Scientist: A tyrosine near the tail of our target, the thiamine biosynthesis protein ThiS from Eubacteriales, meets both a helix and a strand of our 90-residue minibinder.

The target is: MTVTINGKQNTFEQELTVQELLEKAHVELQEYVTVQVNDEILKRENFDSTTIRDGDRVEFLYYMGGGC

The starting binder is: SRLRNMIIRILEEGIADPNTSESDRARQRRALRLVRSGRYAVVMQYPDGDNPPPPKYPPPWEHLAGREPEVEAPVMARGHRYHIRVFPPQ

Here is the predicted structure of the unmutated complex.
Amino acid sequence: MTVTINGKQNTFEQELTVQELLEKAHVELQEYVTVQVNDEILKRENFDSTTIRDGDRVEFLYYMGGGC
Amino acid sequence: SRLRNMIIRILEEGIADPNTSESDRARQRRALRLVRSGRYAVVMQYPDGDNPPPPKYPPPWEHLAGREPEVEAPVMARGHRYHIRVFPPQ
């Protein structure tokens, strides 16, 4: 399975849920991460039920506003 | 906040890393100052490559689309590559 993550191709032996991908990529502060799959924001409630498939594009992003 | 503190630590690690280029280090120092102020919007990508595509900016960050960041800083820290963009305050 080949997945584009933040613009770079990665290879995995089998399909993964978004939650499994976050774990394998060692993503920190997962409670703050925003995930986009094929340019659509994925709701956090769907992380463990959404399967990443061959050819998908995934981005991990953190957004922090000023003024707090 | 925990997110701001994580971003600060990532920048501090990049600045201290002897392998960081002088150009990247200067960007990291400027980004660190702006992040510490708390007045700037910050977008951090977690890429595995050098030239990440521009991110999408969902509500409430739509206004960042098409704007030039005040600084962009690639950072190697904690065994990962990060790309940090800092945008001027309103």

Colleague: That is target Y62, within the F60 to M64 stretch that pairs with the binder's first strand. All structures and changes in binding here are computed, not measured.

Scientist: With the starting binder as the reference, is it true that R4K/Y46R binds more poorly?

Colleague: No, predicted binding is comparable. Helix residue K4 still touches target M64. In the strand, R46 keeps a backbone hydrogen bond to target N6 but loses tyrosine's contacts with target A25, V27 and F60. The contacts don't explain why that is tolerated.

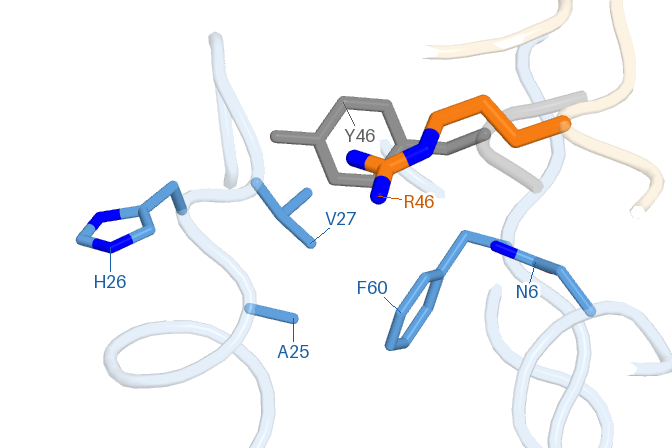
Y46R beside target N6, V27 and F60, with the old side chain gray, the new one orange and target residues blue. Dashes in these pictures mark polar contacts in a single prediction; some don't hold up in repeat predictions, and the text doesn't count them.

Scientist: Does M6V/P58F lose affinity?

Colleague: No, predicted affinity is preserved. The shorter valine in the helix keeps target L29 but no longer reaches Y62. Loop residue F58 trades target Y63 for Q36 and D39 while retaining I41, so gains may offset losses.

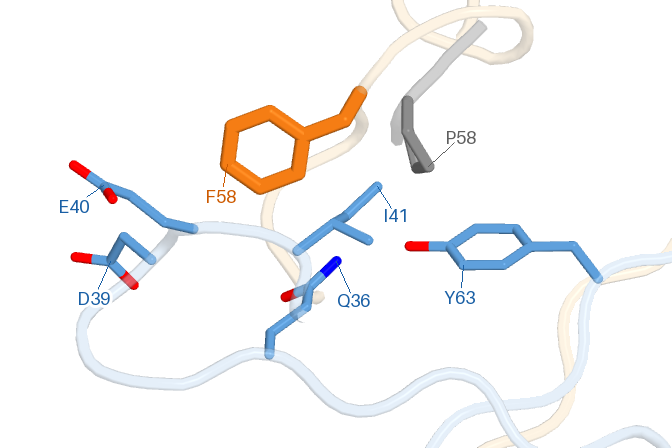
P58F near target Q36, D39, I41 and Y63.

Scientist: Would dropping P52I/K56M mean missing a better binder?

Colleague: No, it is expected to bind about the same. In the binder's loop, I52 finds no lasting partner, and M56 loses target D39. It keeps target Q36 and the backbone hydrogen bond to Y63, which may suffice.

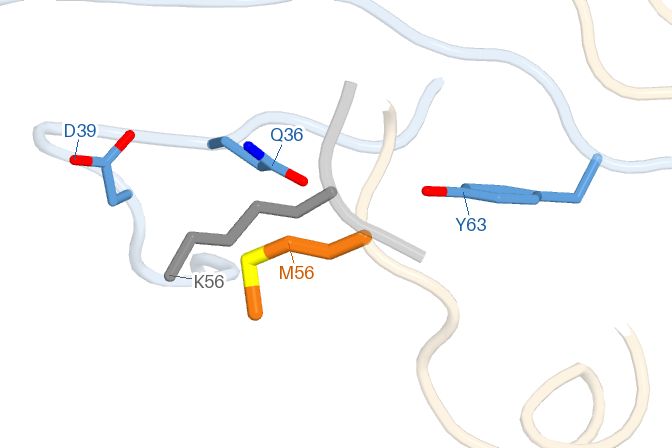
K56M beside target Q36, D39 and Y63.

Scientist: True or false: L3Y/V42E binds less well than the reference.

Colleague: True, predicted binding falls, and no reliable pose emerges. Helix residue L3 normally nestles among target Y32, Y62 and M64, while strand residue V42 lies against that methionine. Either extra bulk or a charge could upset this hydrophobic patch.

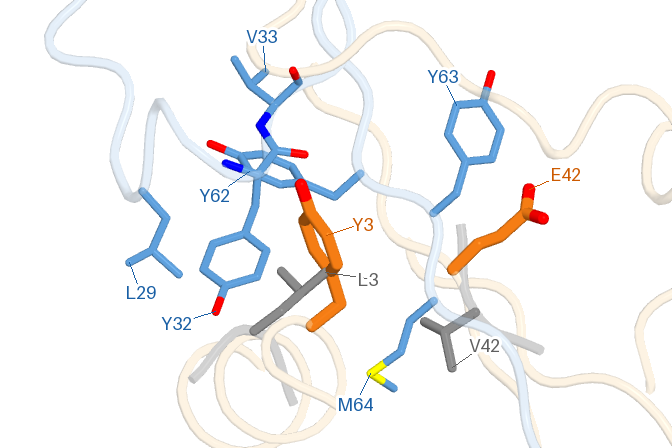
L3Y/V42E laid onto the reference pose, near target Y32, Y62 and M64.

Scientist: Should I expect weaker binding from R39Y/V43A?

Colleague: No, modelled binding is similar. Loop position 39 stays peripheral. Strand residue A43 gives up valine's packing against target Y63 but pairs with the backbone of Y62. Binder V42 loses target M64 as binder V35 picks it up, perhaps compensating.

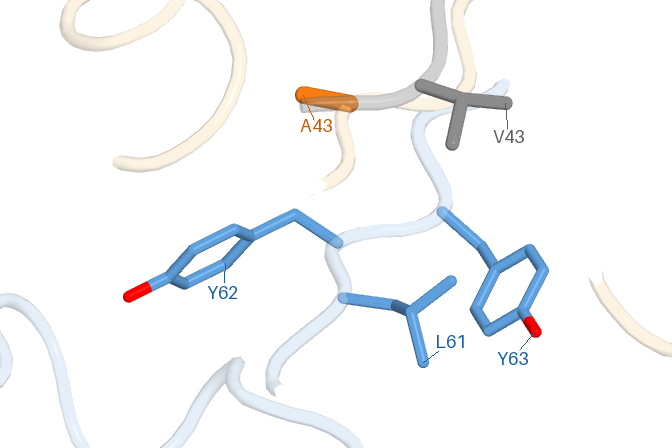
V43A beside target L61, Y62 and Y63.

Scientist: Does M6Q/Y57L cost affinity?

Colleague: Yes, a large loss is predicted, with no trustworthy pose. Binder M6 normally covers target L29 and Y62, and loop residue Y57 touches target Y63. Polar glutamine may suit that greasy surface poorly, though losing the binder's aromatic ring could also matter.

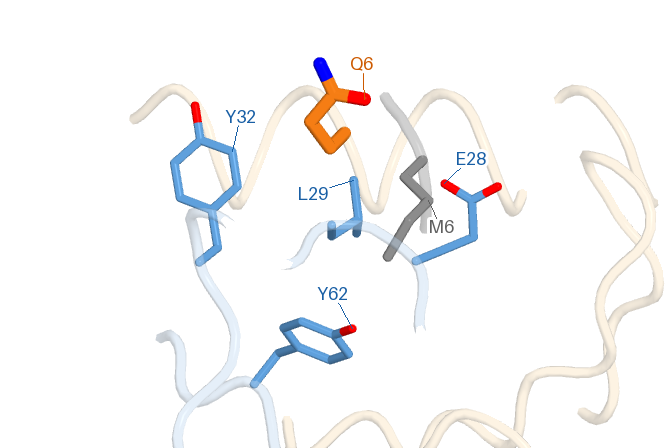
M6Q near target L29, Y32 and Y62.

Scientist: If I discard A41E/P52V, do I miss an improvement?

Colleague: No, computed binding is about level. Strand residue E41 reaches target Y63 and G65, hydrogen bonding to the tyrosine, while V52 has no steady partner. Binder K56 and Y57 lose that same tyrosine, possibly cancelling the gain.

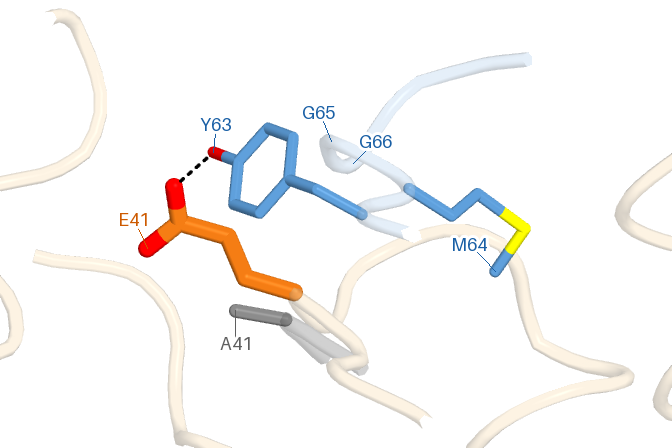
A41E beside target Y63, M64 and G65.

Scientist: True or false: G38T/V43L weakens binding.

Colleague: False, it is predicted to bind about as well. Replacing the loop glycine removes a backbone hydrogen bond with target G67, suggesting that bond is dispensable. Leucine keeps binder position 43 hydrophobic, shifting its contact from target Y63 to Y62.

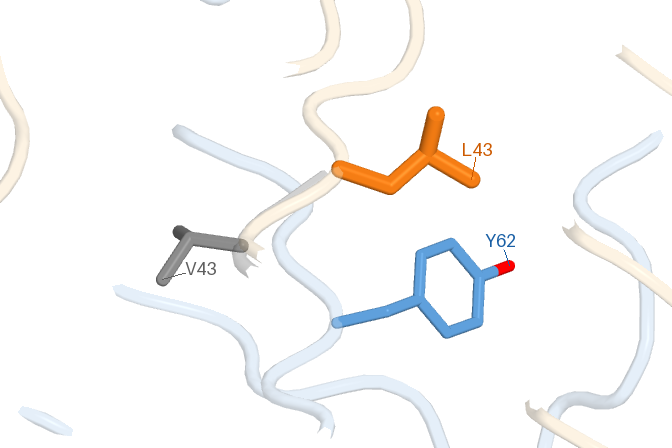
V43L beside target Y62, with the old binder laid onto the new pose.

Scientist: Is D48W/P52N a poorer binder?

Colleague: No, the prediction is comparable. In the loop, W48 loses aspartate's contact with target K8. Where proline only grazed target N6, the polar N52 hydrogen bonds to its backbone and to target E59, perhaps an even exchange.

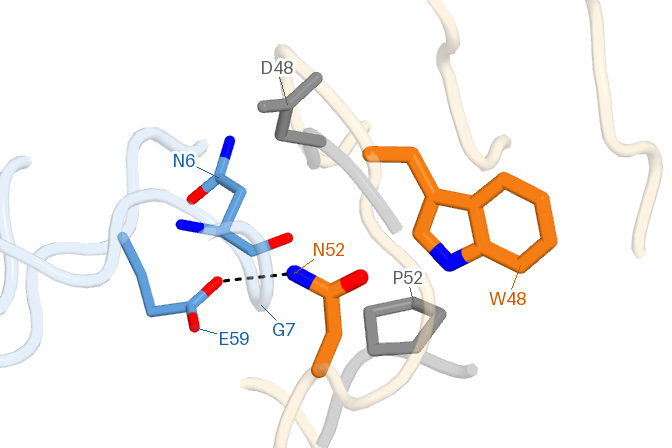
D48W/P52N near target N6, G7 and E59, with the old binder laid onto the new pose.

Scientist: Is affinity lost with G49D/W61F?

Colleague: No, modelled affinity holds. Loop position 49 has no stable contact either way. Binder F61 keeps tryptophan's packing against target Y63 and adds M64 and G65, so a smaller ring seems adequate.

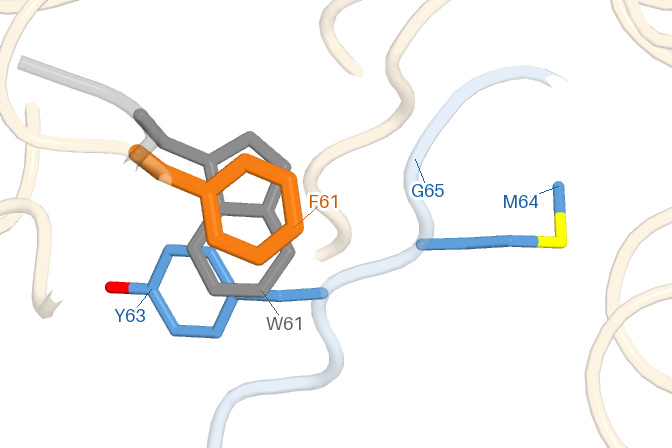
W61F beside target Y63, M64 and G65.

Scientist: Would skipping M6F/D48S mean missing a better binder?

Colleague: Yes, it is predicted to bind better and becomes the reference. Binder F6 lies against target E28 and L29, where methionine touched L29 and Y62. S48 only brushes target N6 and K8, while nearby binder Q45 and P47 gain hydrogen bonds to target E59 and N6, respectively. The broad ring or the smaller loop residue could be responsible.

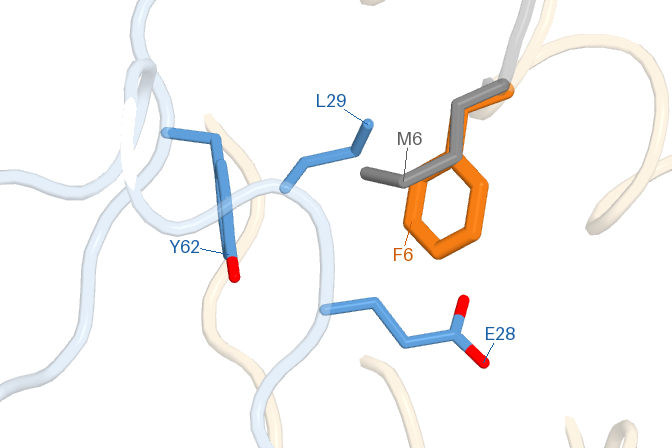
M6F near target E28, L29 and Y62.

Scientist: True or false: adding L3Y/Y46F leaves binding below this reference.

Colleague: True, predicted binding declines. Binder Y3 adds hydrogen bonds to the target backbone at Y62 and Y63, but F46 loses those to target H26 and F60. Binder residues 56 to 58 also release target Y63. Both L3Y trials fare worse, casting suspicion on it without isolating it.

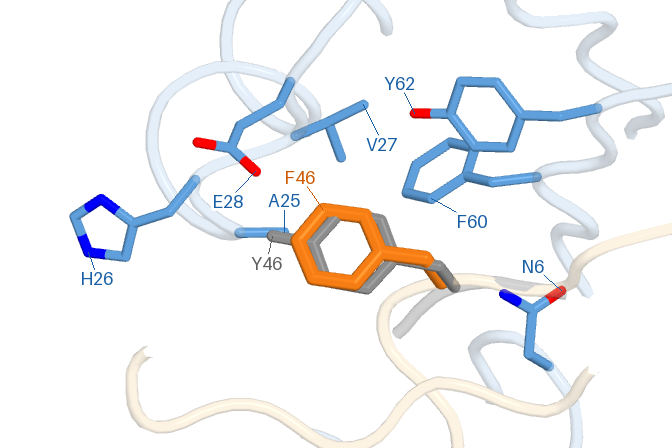
Y46F among target H26, V27, F60 and Y62.

Scientist: Is it true that R39W/P58M binds more poorly?

Colleague: Yes, according to the prediction. Binder W39 only grazes target M64, and M58 loses proline's packing against target I41 and Y63. The pose shifts, breaking backbone bonds to target M64 and G67. Since phenylalanine was tolerated at 58, a ring may help there, though W39 could equally be at fault.

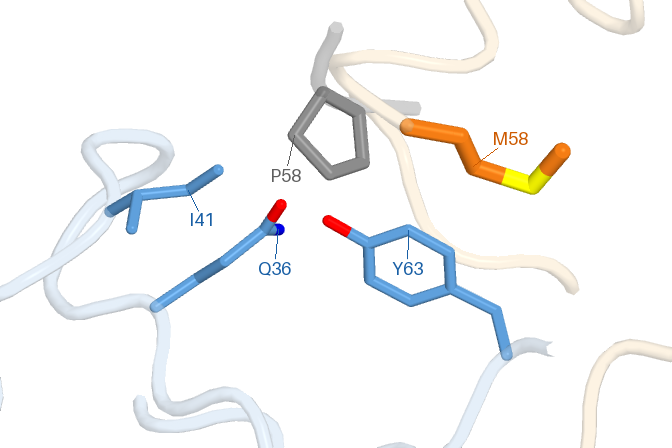
P58M near target Q36, I41 and Y63.

Scientist: Does P47A/K56Q lose affinity?

Colleague: No, it makes a large predicted gain and becomes the reference. Binder Q56 keeps the backbone bonds to target Q36 and Y63 and the contact with D39, adding packing against Q36. A47 gives up proline's hold on target N6 and F60, while the binder's helix regains contacts with target Y62 and M64. Alanine may relax the loop, or neutral glutamine may fit better; this trial cannot separate them.

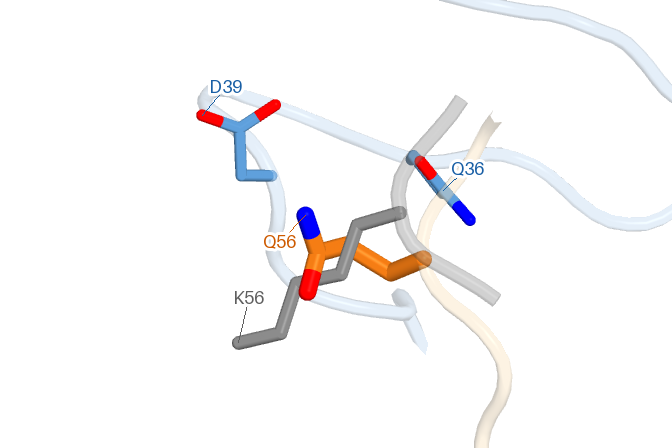
K56Q beside target Q36 and D39.

Scientist: Would leaving out L3F/V43I sacrifice a better binder?

Colleague: No, computed binding declines. Binder I43 touches target Y63 as valine did. F3 gains that tyrosine but loses target L29, and neighbouring binder R2 leaves target Y32. An aromatic ring may fit this spot less well than branched leucine.

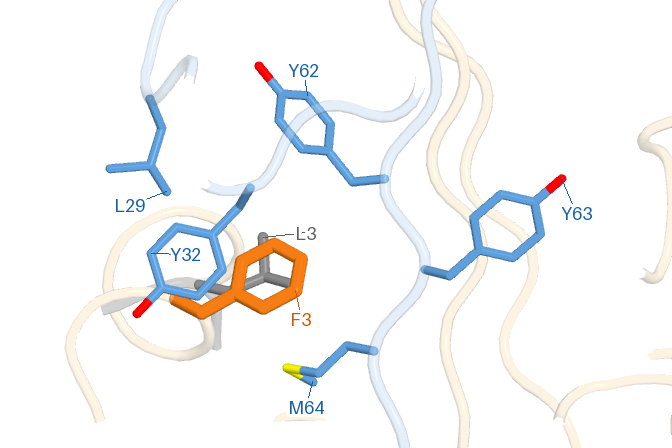
L3F among target L29, Y32, Y62 and Y63.

Scientist: True or false: L3F/Q56M falls short of the reference.

Colleague: True, predicted binding is far weaker. Binder F3 makes the same exchange, while M56 loses target D39 and the backbone bond to Q36, gaining E59 and L61. Binder Y46 and S48 lose hydrogen bonds too. The steeper fall suggests glutamine matters at 56, although these two trials also differ at 43.

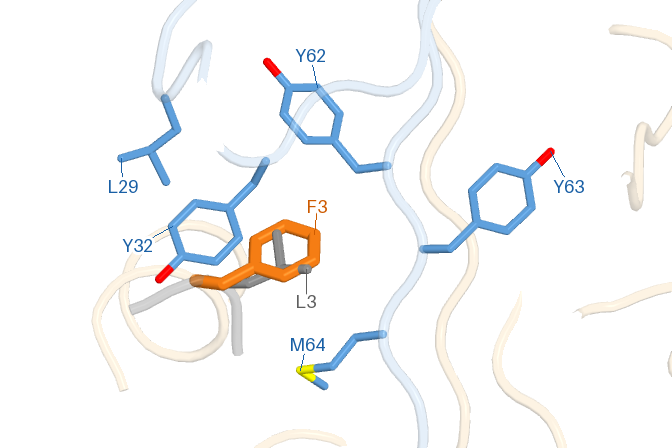
L3F beside target L29, Y32, Y63 and M64.

Scientist: Should I expect poorer binding from A47K/H80Y?

Colleague: Yes, far poorer in the prediction, with no dependable pose. In the reference, A47 sits near target N6, and H80, in the binder's third strand, hydrogen bonds to the backbone of target H26. Either larger replacement might crowd this edge.

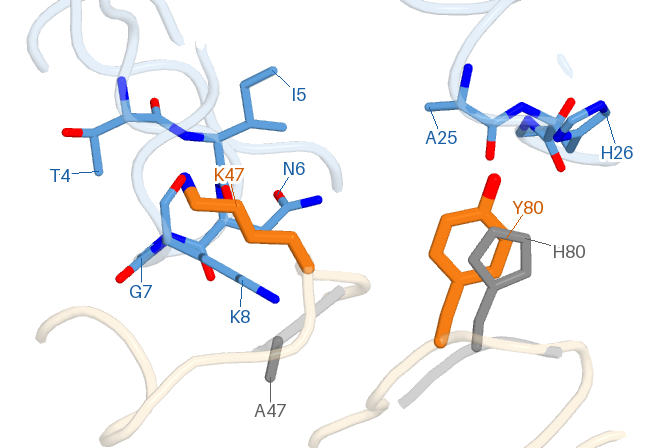
A47K/H80Y laid onto the reference pose, near target N6, K8 and H26.

Scientist: Does A41Q/A47S reduce affinity?

Colleague: No, expected affinity is preserved. Binder position 41 still only skims target M64 to G66, and 47 skims target N6. Serine's small size may explain its acceptance.

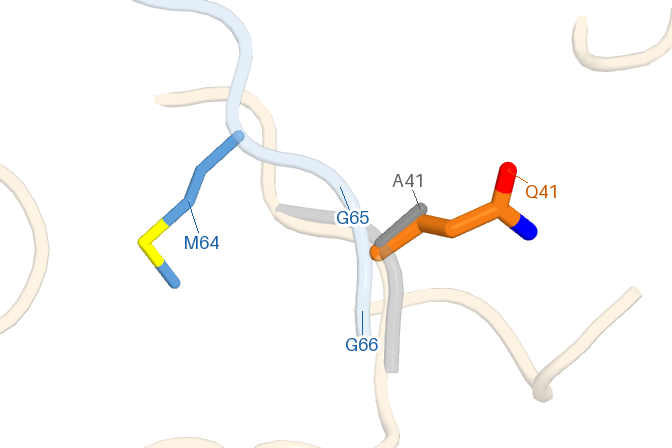
A41Q beside target M64, G65 and G66.

Scientist: Would dropping G38K/Y40F forfeit an improvement?

Colleague: No, predicted binding is much the same. Binder K38 retains glycine's bond to target G67, which uses only backbone atoms. Loop residue F40, like tyrosine, hardly meets the target's tail, so the hydroxyl seems unnecessary.

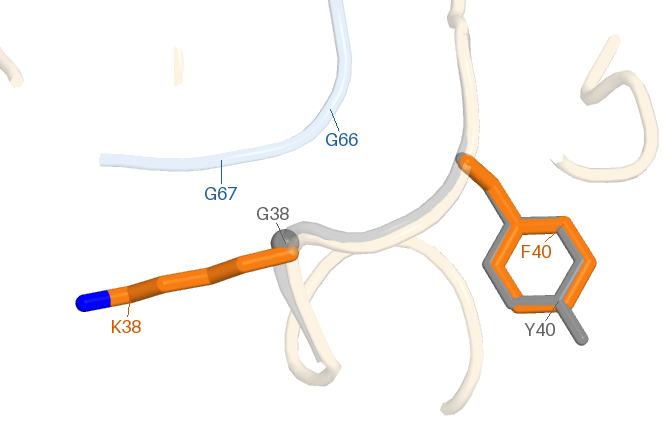
G38K/Y40F near target G66 and G67.

Scientist: Which design comes out best overall?

Colleague: The one carrying M6F/P47A/D48S/K56Q, with a confidently modelled interface and far better predicted binding than the start.

Its sequence is: SRLRNFIIRILEEGIADPNTSESDRARQRRALRLVRSGRYAVVMQYASGDNPPPPQYPPPWEHLAGREPEVEAPVMARGHRYHIRVFPPQ

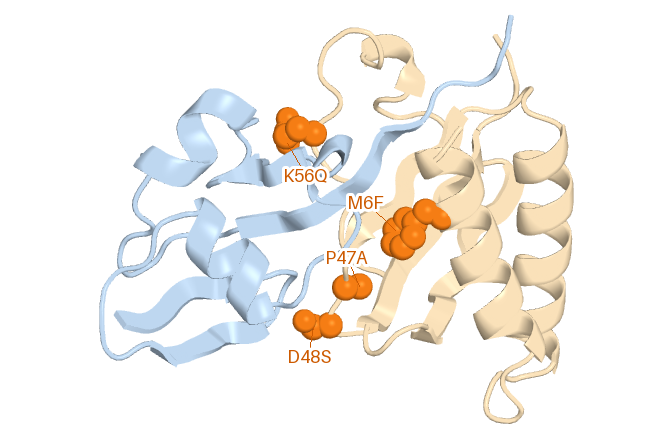
The final complex, with the target pale blue, the binder pale orange and the side chains changed from the start as orange spheres.

Scientist: What does this target want from a binder?

Colleague: The predictions favor a strand whose V42, M44 and Y46 pair with the backbone of target M64, Y62 and F60. Beside it, hydrophobic helix residues L3, F6 and I7 cover target L29, Y32, Y62 and M64. In the binder's loop, they favor small residues at 47 and 48 near target N6, glutamine at 56 against target Q36 and D39, and rings at 57, 58 and 61 around target Y63. At the rim, binder R2 and R78 form salt bridges with target E31 and E28.

Binder positions 38, 40, 41 and 52 appear permissive. The predictions argue most consistently against aromatics at 3, and more tentatively against glutamine at 6, glutamate at 42, methionine at 58, or added bulk at 39, 47 and 80. Because replacements come in pairs, each single preference remains an inference.